# Reading one face of a cofactor-assembly protein, mutation by mutation

On one helix of this target sits a glutamate that a binder can grip from several directions at once. It carries a negative charge, and close by lies a patch of phenylalanines that offers nothing but grease. A binder here has to satisfy both.

The target is the dinitrogenase iron-molybdenum cofactor biosynthesis protein from Heliobacteriaceae, possibly one domain of it. The binder is a nanobody, a single antibody domain that makes contact mainly through three loops, CDR1 to CDR3. Every structure and every verdict on binding below was computed from a modeled interface, not measured. Residues are numbered sequentially along each chain, not by an antibody scheme.

Target sequence: MAIKVAVASSDGKLVNQHFGHTREFLIFEVDHQGFRFLEKRPVVPHCSCDGAPPPTAKTSVESLTDCRVVLVTRIGDGPQEKLKSLGINCIISYDFIENALNEIVSSEIASS

Starting nanobody: EVQLVESGGGLVQAGGSLRLSCVASGIIDKDALMAWYRQPPGNERDWVATILRGSTNYADSVKGRFTVSRDNAKNTLYLQMNSLEPEDTATYYCWDFARDIWGQGTLVTVSS

Modelled complex:
Amino acid sequence: MAIKVAVASSDGKLVNQHFGHTREFLIFEVDHQGFRFLEKRPVVPHCSCDGAPPPTAKTSVESLTDCRVVLVTRIGDGPQEKLKSLGINCIISYDFIENALNEIVSSEIASS
Amino acid sequence: EVQLVESGGGLVQAGGSLRLSCVASGIIDKDALMAWYRQPPGNERDWVATILRGSTNYADSVKGRFTVSRDNAKNTLYLQMNSLEPEDTATYYCWDFARDIWGQGTLVTVSS
């Protein structure tokens, strides 16, 4: 059974973005056999203090409701609680995206 | 400013092979996400294959027939296409996630 994993990355190489600062997520589909890239999903950062986001902009949390896992370098307590309430696991990583995804392939999360 | 240029497309009979190249005008990060997409005539652009560091992934429709690779010394991404079918007829595009840039495309026509 495959799950969706959102990765906060600016360089397509590393998990390297804070949940609140990332401008996009890489979305992968992951199961026990491996992973595959699905799409780049742009988001409006929560931590932008310089102006109000557009009224129609989705929050990062709202943009990820179809995901089971989110990989980020950091996340604030508020967004983390929201993700948890939606059944979305948040994993802190600074690793190569490839390595982090392979850990999920091997984990109990991909077994559901 | 980096540009991507695809080449290697053309007319080929079903069962044949083609190798597409995507040459970057600048340095490609050997560990970063790059992908091939295709746009069949009159349809939307579809994902074909992804390379992320040492991992490759393929759409179900091309798995076993297509191989993505890269040559970092030449700043080139390749798509080896074997056992071509008429359904593979499309314009093929190379995509670099980090720069969010696309090539201009190369047309592949597979005749029965």

In the starting model, the glutamate, Glu98, met Leu52, Arg53, Gly54 and Ser55 of the binder's CDR2. Leu52 also lay on the target's Phe28 and Phe35. CDR1 covered the target's Lys13 and Gly12, while CDR3 reached toward Asp11, Leu26 and Lys40. Each variant below was built on the current lead, the best design up to that point.

## Aspartate 29 to tryptophan, alanine 32 to tyrosine

Flag on this pair: possible affinity loss, predicted to be large. The current lead stayed as it was. Binder Asp29 had formed a salt bridge with target Lys13, and Ala32 lay near the same loop. With both mutations, the model gave no trustworthy placement. Two bulky rings may have been too much for this spot, and tryptophan also gave up the charge, but the pair can't be separated.

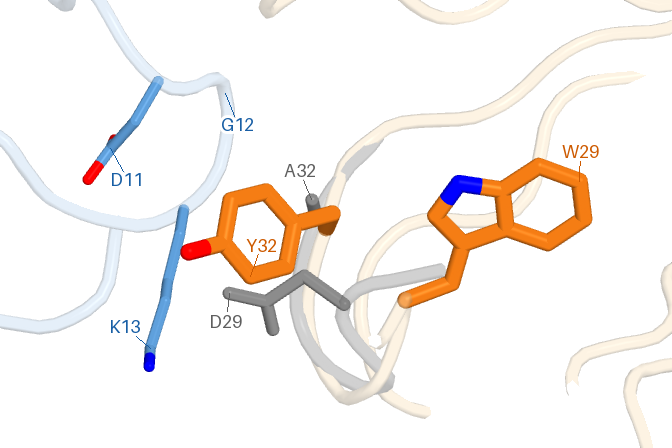
Aspartate 29 to tryptophan and alanine 32 to tyrosine, with the old side chains in gray, the new ones in orange and target residues Asp11, Gly12 and Lys13 in blue. Throughout, dashed lines are the polar contacts of just the one model drawn; the text follows the consensus of the predictions, so the two can differ.

## Aspartate 29 to methionine, arginine 99 to tyrosine

With these two mutations, the binder was expected to bind more tightly, by a plain margin, and both were carried forward. The contacts explain this only in part. Met29 lost the salt bridge to target Lys13, and neither Arg99 nor Tyr99 held a steady contact. Instead, the backbones of Ile28 and Lys30 gained hydrogen bonds to Lys13, and Ala32 now rested against it. Which mutation helped is unresolved.

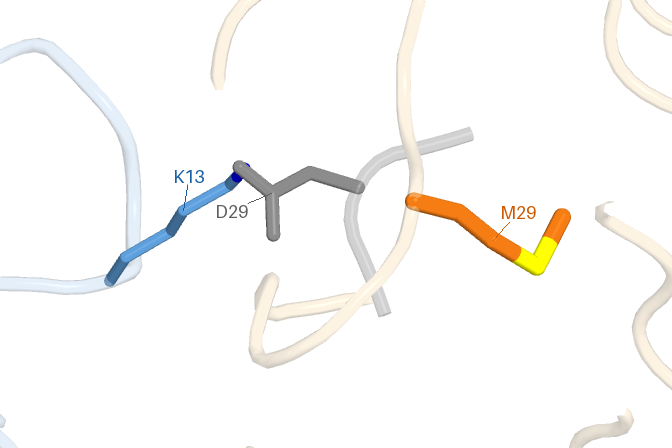
Aspartate 29 to methionine beside target Lys13.

## Serine 55 to glycine, phenylalanine 97 to glutamine

Binding with this pair was predicted to worsen, and by a lot, so neither mutation was kept. Ser55 had touched target Phe35 and hydrogen-bonded to Glu98 through both backbone and side chain. Phe97 had nestled among Asp11, Gly12, Glu24, Leu26 and Lys40. The variant had no reliable modeled pose. Glycine removes a hydrogen-bonding side chain and glutamine swaps a greasy ring for a polar group. Either could have hurt.

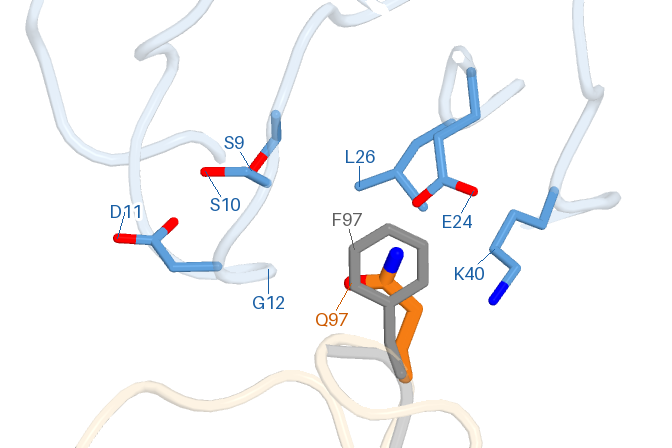
Phenylalanine 97 to glutamine, laid onto the earlier design's pose, near target residues including Asp11, Leu26 and Lys40.

## Arginine 53 to lysine, glycine 54 to phenylalanine

The paired substitution was predicted to reduce affinity for the target sharply, and the current lead was retained. Arg53 had bridged to Glu98, hydrogen-bonded to Asn99 and covered Phe96, all on the target. Gly54 had offered Glu98 a backbone hydrogen bond. The model lost confidence in the docking altogether. Lysine keeps the positive charge, so the bulky ring at 54 is a reasonable suspect, though nothing here isolates it.

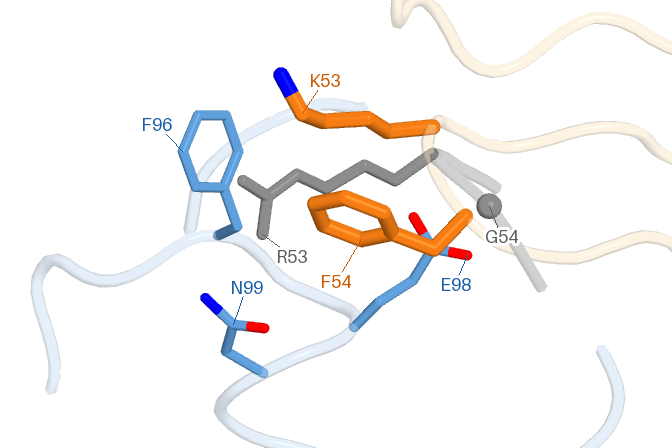
Arginine 53 to lysine and glycine 54 to phenylalanine, near target Phe96, Glu98 and Asn99.

## Alanine 98 to asparagine

Carrying this mutation, the binder was predicted to attach to the target far less firmly, and alanine stayed. Ala98, in CDR3, had rested against target Asp11. With asparagine there, no dependable arrangement of the two proteins emerged. The change was small in size but large in polarity, which may be what this position tolerated poorly.

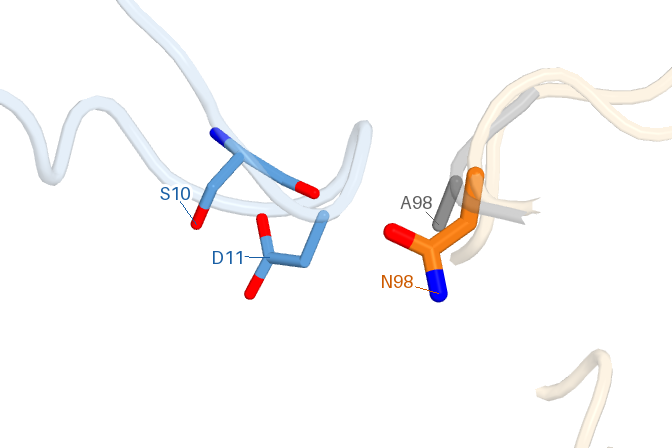
Alanine 98 to asparagine beside target Ser10 and Asp11.

## Leucine 33 to tryptophan

Engineered into the current lead, the leucine 33 to tryptophan mutation was predicted to loosen binding to the target severely. It was dropped. Leu33 had settled against target Gly12, Leu26 and Phe37, with its backbone hydrogen-bonded to Gly12. The variant's pose could not be trusted. Tryptophan is hydrophobic too, so its size is the likelier problem.

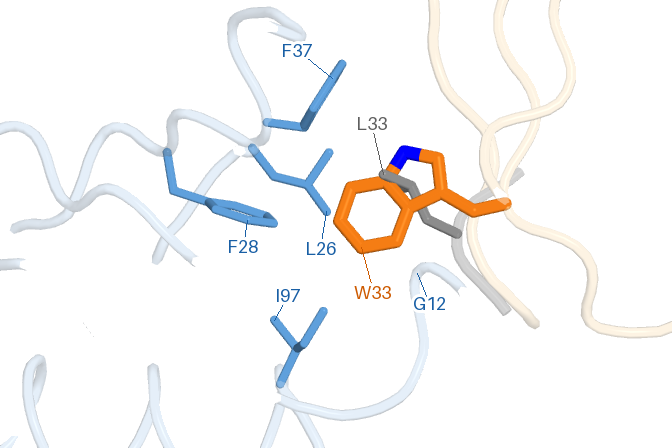
Leucine 33 to tryptophan among target residues including Gly12, Leu26 and Phe37.

## Glycine 54 to alanine, phenylalanine 97 to aspartate

Flag on this pair: possible affinity loss, again predicted to be large. Neither mutation was adopted. Gly54 still supplied its backbone hydrogen bond to target Glu98, and Phe97 still lay against Leu26 and its neighbors. The variant yielded no convincing complex. A charged side chain is a poor match for Leu26, so aspartate may have done the damage, but alanine at 54 can't be cleared.

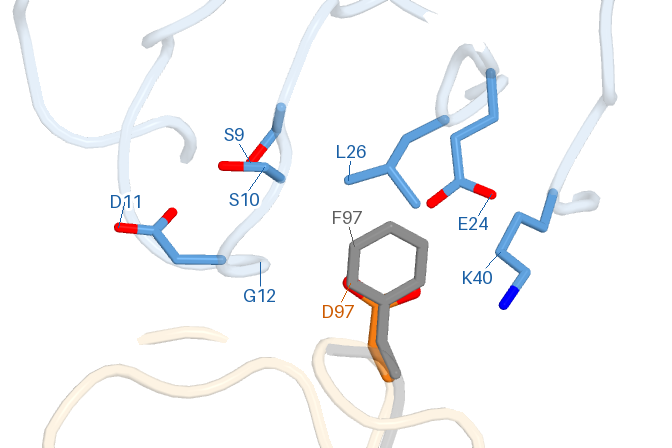
Phenylalanine 97 to aspartate, laid onto the earlier design's pose, near target residues including Asp11, Leu26 and Lys40.

## Leucine 33 to tyrosine, threonine 50 to leucine

With this pair, the binder was expected to bind much less tightly, and the current lead was unchanged. Leu33 had its hydrophobic contacts with target Leu26 and Phe37, whereas Thr50 only grazed Phe37. The modeled interface came apart. Tyrosine brings both bulk and a polar hydroxyl to position 33, a plausible cause, though leucine 50 changed alongside it.

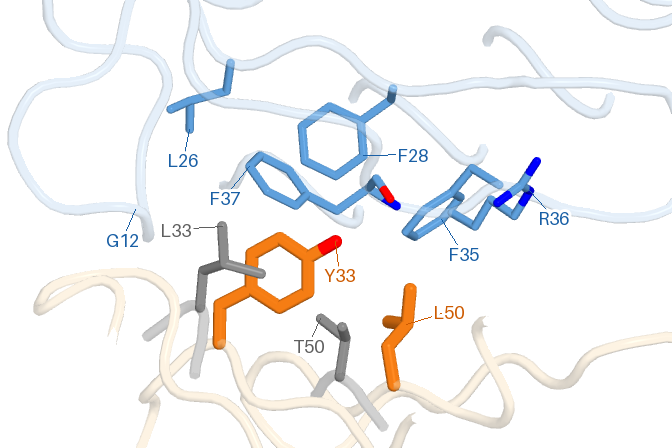
Leucine 33 to tyrosine and threonine 50 to leucine, near target residues including Gly12, Leu26 and Phe37.

## Asparagine 57 to aspartate

Binding with this mutation was predicted to improve plainly, and aspartate 57 joined the current lead. Asn57 had hydrogen-bonded through its side chain to the backbone of target Phe35 while lying against Arg36. Asp57 gave up that hydrogen bond and formed a salt bridge with Arg36. Trp47 also came to rest on Arg36, and Tyr58 added a backbone hydrogen bond to it. Pairing opposite charges probably accounts for the gain.

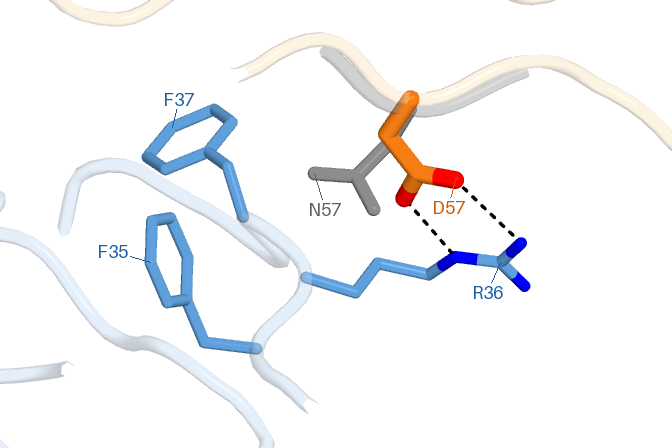
Asparagine 57 to aspartate near target Phe35, Arg36 and Phe37.

## Alanine 98 to proline

The alanine 98 to proline substitution was predicted to be neutral with respect to affinity for the target, so the current lead kept its alanine. Pro98 rested on target Asp11 just as Ala98 had. Phe97 next door lost a backbone hydrogen bond to Lys40, without a visible penalty. Proline is nonpolar, as alanine is, which may be why it fared better than asparagine.

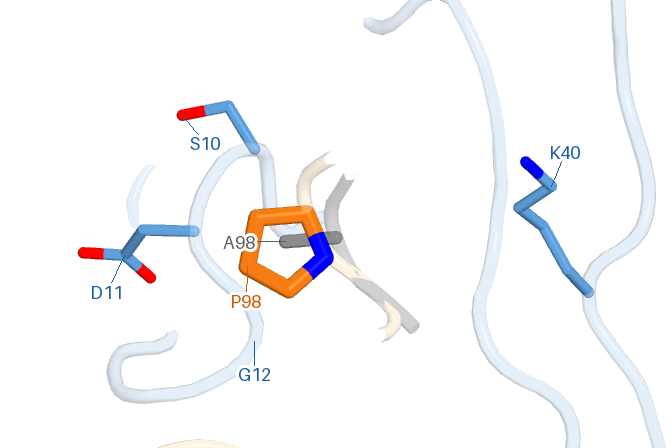
Alanine 98 to proline near target Ser10, Asp11, Gly12 and Lys40.

## Arginine 53 to glycine

Carrying this mutation, the binder was predicted to attach to the target less firmly, a plain loss, and arginine remained. Arg53 had covered target Phe96 and bridged to Glu98. Gly53 merely brushed Glu98. This time the mutation stood alone, and the missing positive charge is the simplest explanation.

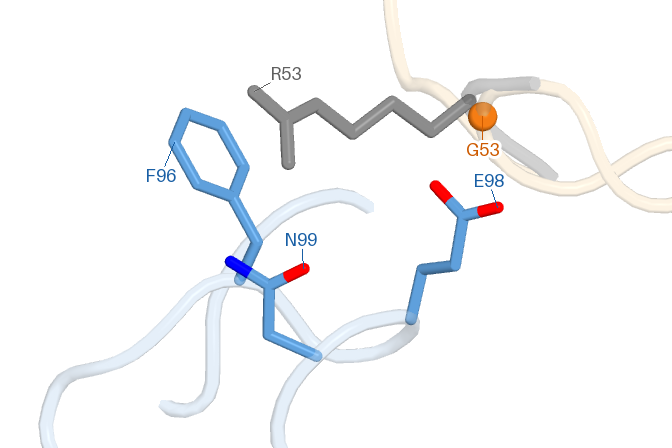
Arginine 53 to glycine near target Phe96, Glu98 and Asn99.

## Phenylalanine 97 to isoleucine

Engineered into the current lead, the phenylalanine 97 to isoleucine mutation was predicted to tighten binding to the target plainly, and it was carried forward. Phe97 had been touching target Leu26 and Lys40. Ile97 touched Phe37 and Lys40 and kept the backbone hydrogen bond to Lys40, while Tyr58 lost its own to Arg36. The tally of contacts doesn't explain the gain. Perhaps a smaller hydrophobic side chain simply fits better.

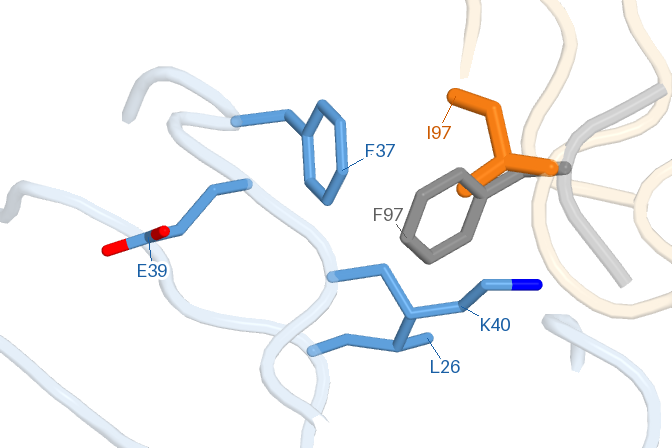
Phenylalanine 97 to isoleucine near target Leu26, Phe37, Glu39 and Lys40.

## Aspartate 57 to glycine

Flag on aspartate 57 to glycine: possible affinity loss, predicted to be plain rather than drastic. Aspartate was kept. Asp57 had held target Arg36 by a salt bridge. Gly57 touched nothing steadily, and Trp47 left Arg36 too. Losing the negative charge opposite Arg36 fits the result.

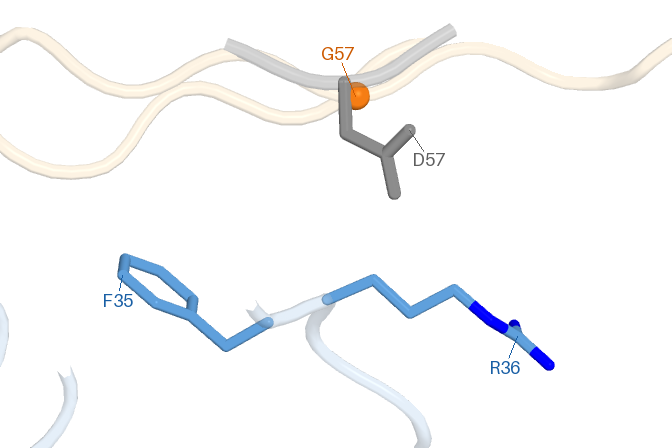
Aspartate 57 to glycine near target Phe35 and Arg36.

## Leucine 52 to phenylalanine

With phenylalanine at 52, the binder was expected to bind much less tightly, so leucine stayed. Oddly, Phe52 touched the same target residues as Leu52 had: Phe28, Phe35, Ile97 and Glu98. The losses lay in CDR1, where Ile28 gave up its backbone hydrogen bond to Lys13 and Asp31 left Lys13 and Phe96. The larger ring may have shifted the binder slightly.

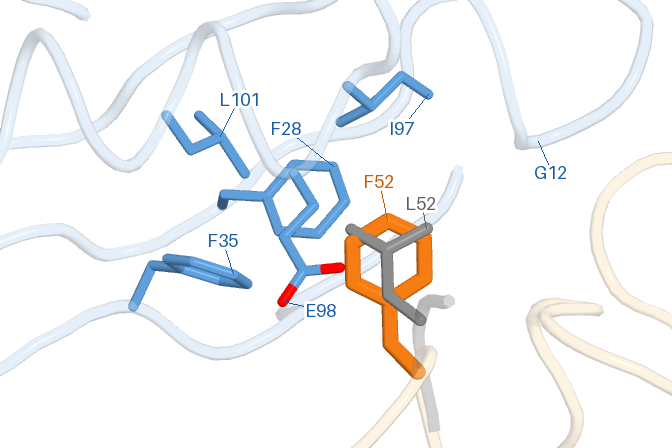
Leucine 52 to phenylalanine near target residues including Phe28, Phe35, Ile97 and Glu98.

## Leucine 33 to asparagine

Binding with this mutation was predicted to worsen greatly, and leucine 33 held its place. It had been resting on target Gly12, Leu26 and Phe37. Asparagine left the model without a credible pose. Its size is close to leucine's, so polarity against a greasy surface is the likely trouble.

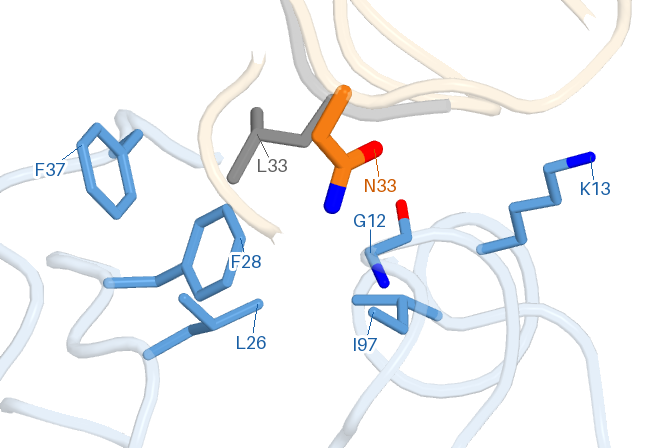
Leucine 33 to asparagine, laid onto the earlier design's pose, near target residues including Gly12, Leu26 and Phe37.

## Aspartate 57 to asparagine, isoleucine 97 to leucine

This double substitution was predicted to reduce affinity for the target, a plain loss, and neither change was kept. Asn57 regained the side-chain hydrogen bond to the backbone of target Phe35 but lost the salt bridge to Arg36. Leu97 kept Phe37 and Lys40 and added Leu26, yet Leu33 drew away from Gly12 and Leu26. The lost charge pair probably contributed; leucine's share is unknown.

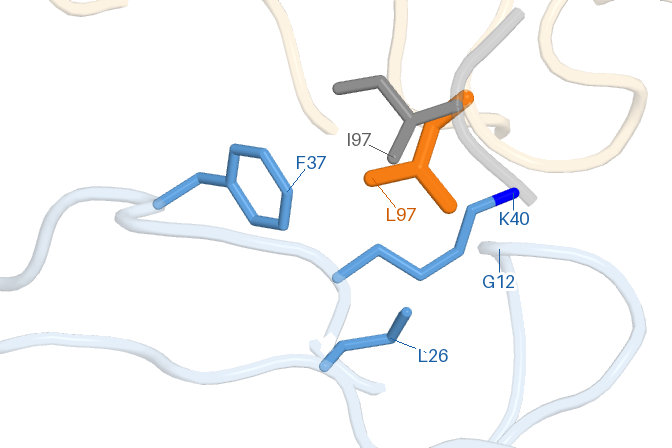
Isoleucine 97 to leucine near target Gly12, Leu26, Phe37 and Lys40.

## Alanine 32 to leucine, serine 55 to arginine

Carrying this pair, the binder was predicted to attach to the target far less firmly, and both positions stayed unchanged. Leu32 still met target Lys13. Arg55 kept a backbone hydrogen bond to Glu98 but lost the side-chain one, reaching the backbone of Phe35 instead. Backbone hydrogen bonds from Ile28 and Lys30 to Lys13, and from Gly54 to Glu98, vanished. Added bulk may have disturbed the fit, at either site or both.

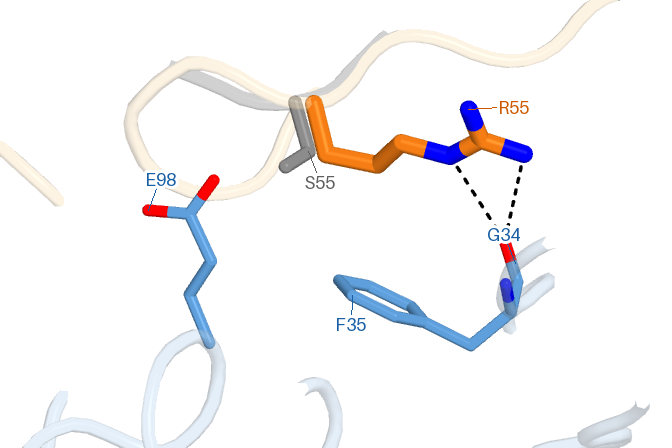
Serine 55 to arginine near target Gly34, Phe35 and Glu98.

## Aspartate 100 to asparagine

Engineered into the current lead, the aspartate 100 to asparagine mutation was predicted to preserve binding to the target, so aspartate simply stayed. Asp100 had lain against target Lys40, and Asn100 hardly reached it. The negative charge here seems to matter little.

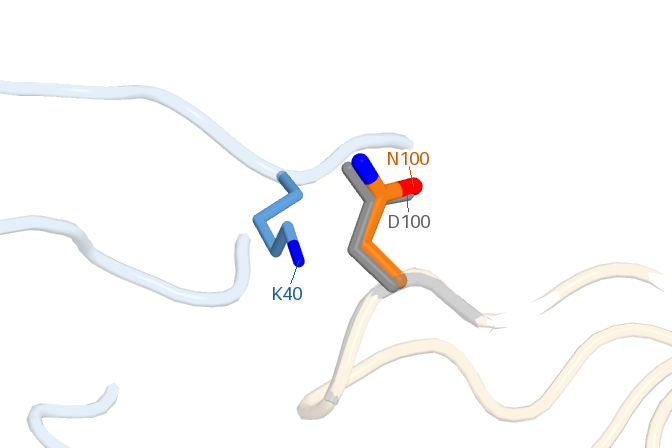
Aspartate 100 to asparagine beside target Lys40.

## The final design

The best design overall carried methionine 29, aspartate 57, isoleucine 97 and tyrosine 99. It was predicted to bind far better than the starting nanobody, with a confident modeled interface. Whether it binds in reality is unknown.

Final nanobody: EVQLVESGGGLVQAGGSLRLSCVASGIIMKDALMAWYRQPPGNERDWVATILRGSTDYADSVKGRFTVSRDNAKNTLYLQMNSLEPEDTATYYCWDIAYDIWGQGTLVTVSS

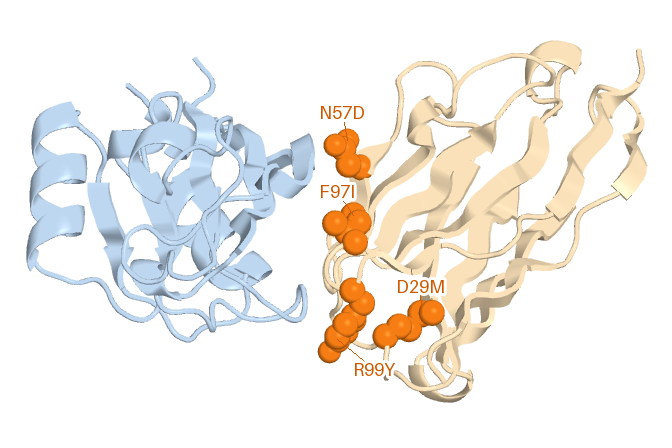
The whole final complex, with the target in pale blue, the binder in pale orange and the side chains that differ from the start shown as orange spheres.

## What this target wants from a binder

The predictions favor a greasy core with charges matched around it. At binder position 33, leucine faces target Leu26 and Phe37. Tryptophan and asparagine each failed there alone, which argues for a hydrophobic side chain of moderate size. Position 52 also favors leucine over phenylalanine. At 97, isoleucine outdid phenylalanine, while the polar replacements fell only in pairs, so the case against them is suggestive.

Around that core, charge matters most at two places. Position 57 favors aspartate opposite target Arg36, and position 53 favors arginine opposite Glu98; glycine was worse at both. Lysine at 53 was never tested alone.

Position 98 accepts alanine or proline but not asparagine, and position 100 accepts aspartate or asparagine. Small residues at 32, 54 and 55 look safest, though every change there came with a partner. The gain from methionine 29 and tyrosine 99 likewise belongs to the pair. What to avoid, on these predictions, is bulk or polarity at 33, extra bulk at 52, and losing the charges that answer Arg36 and Glu98.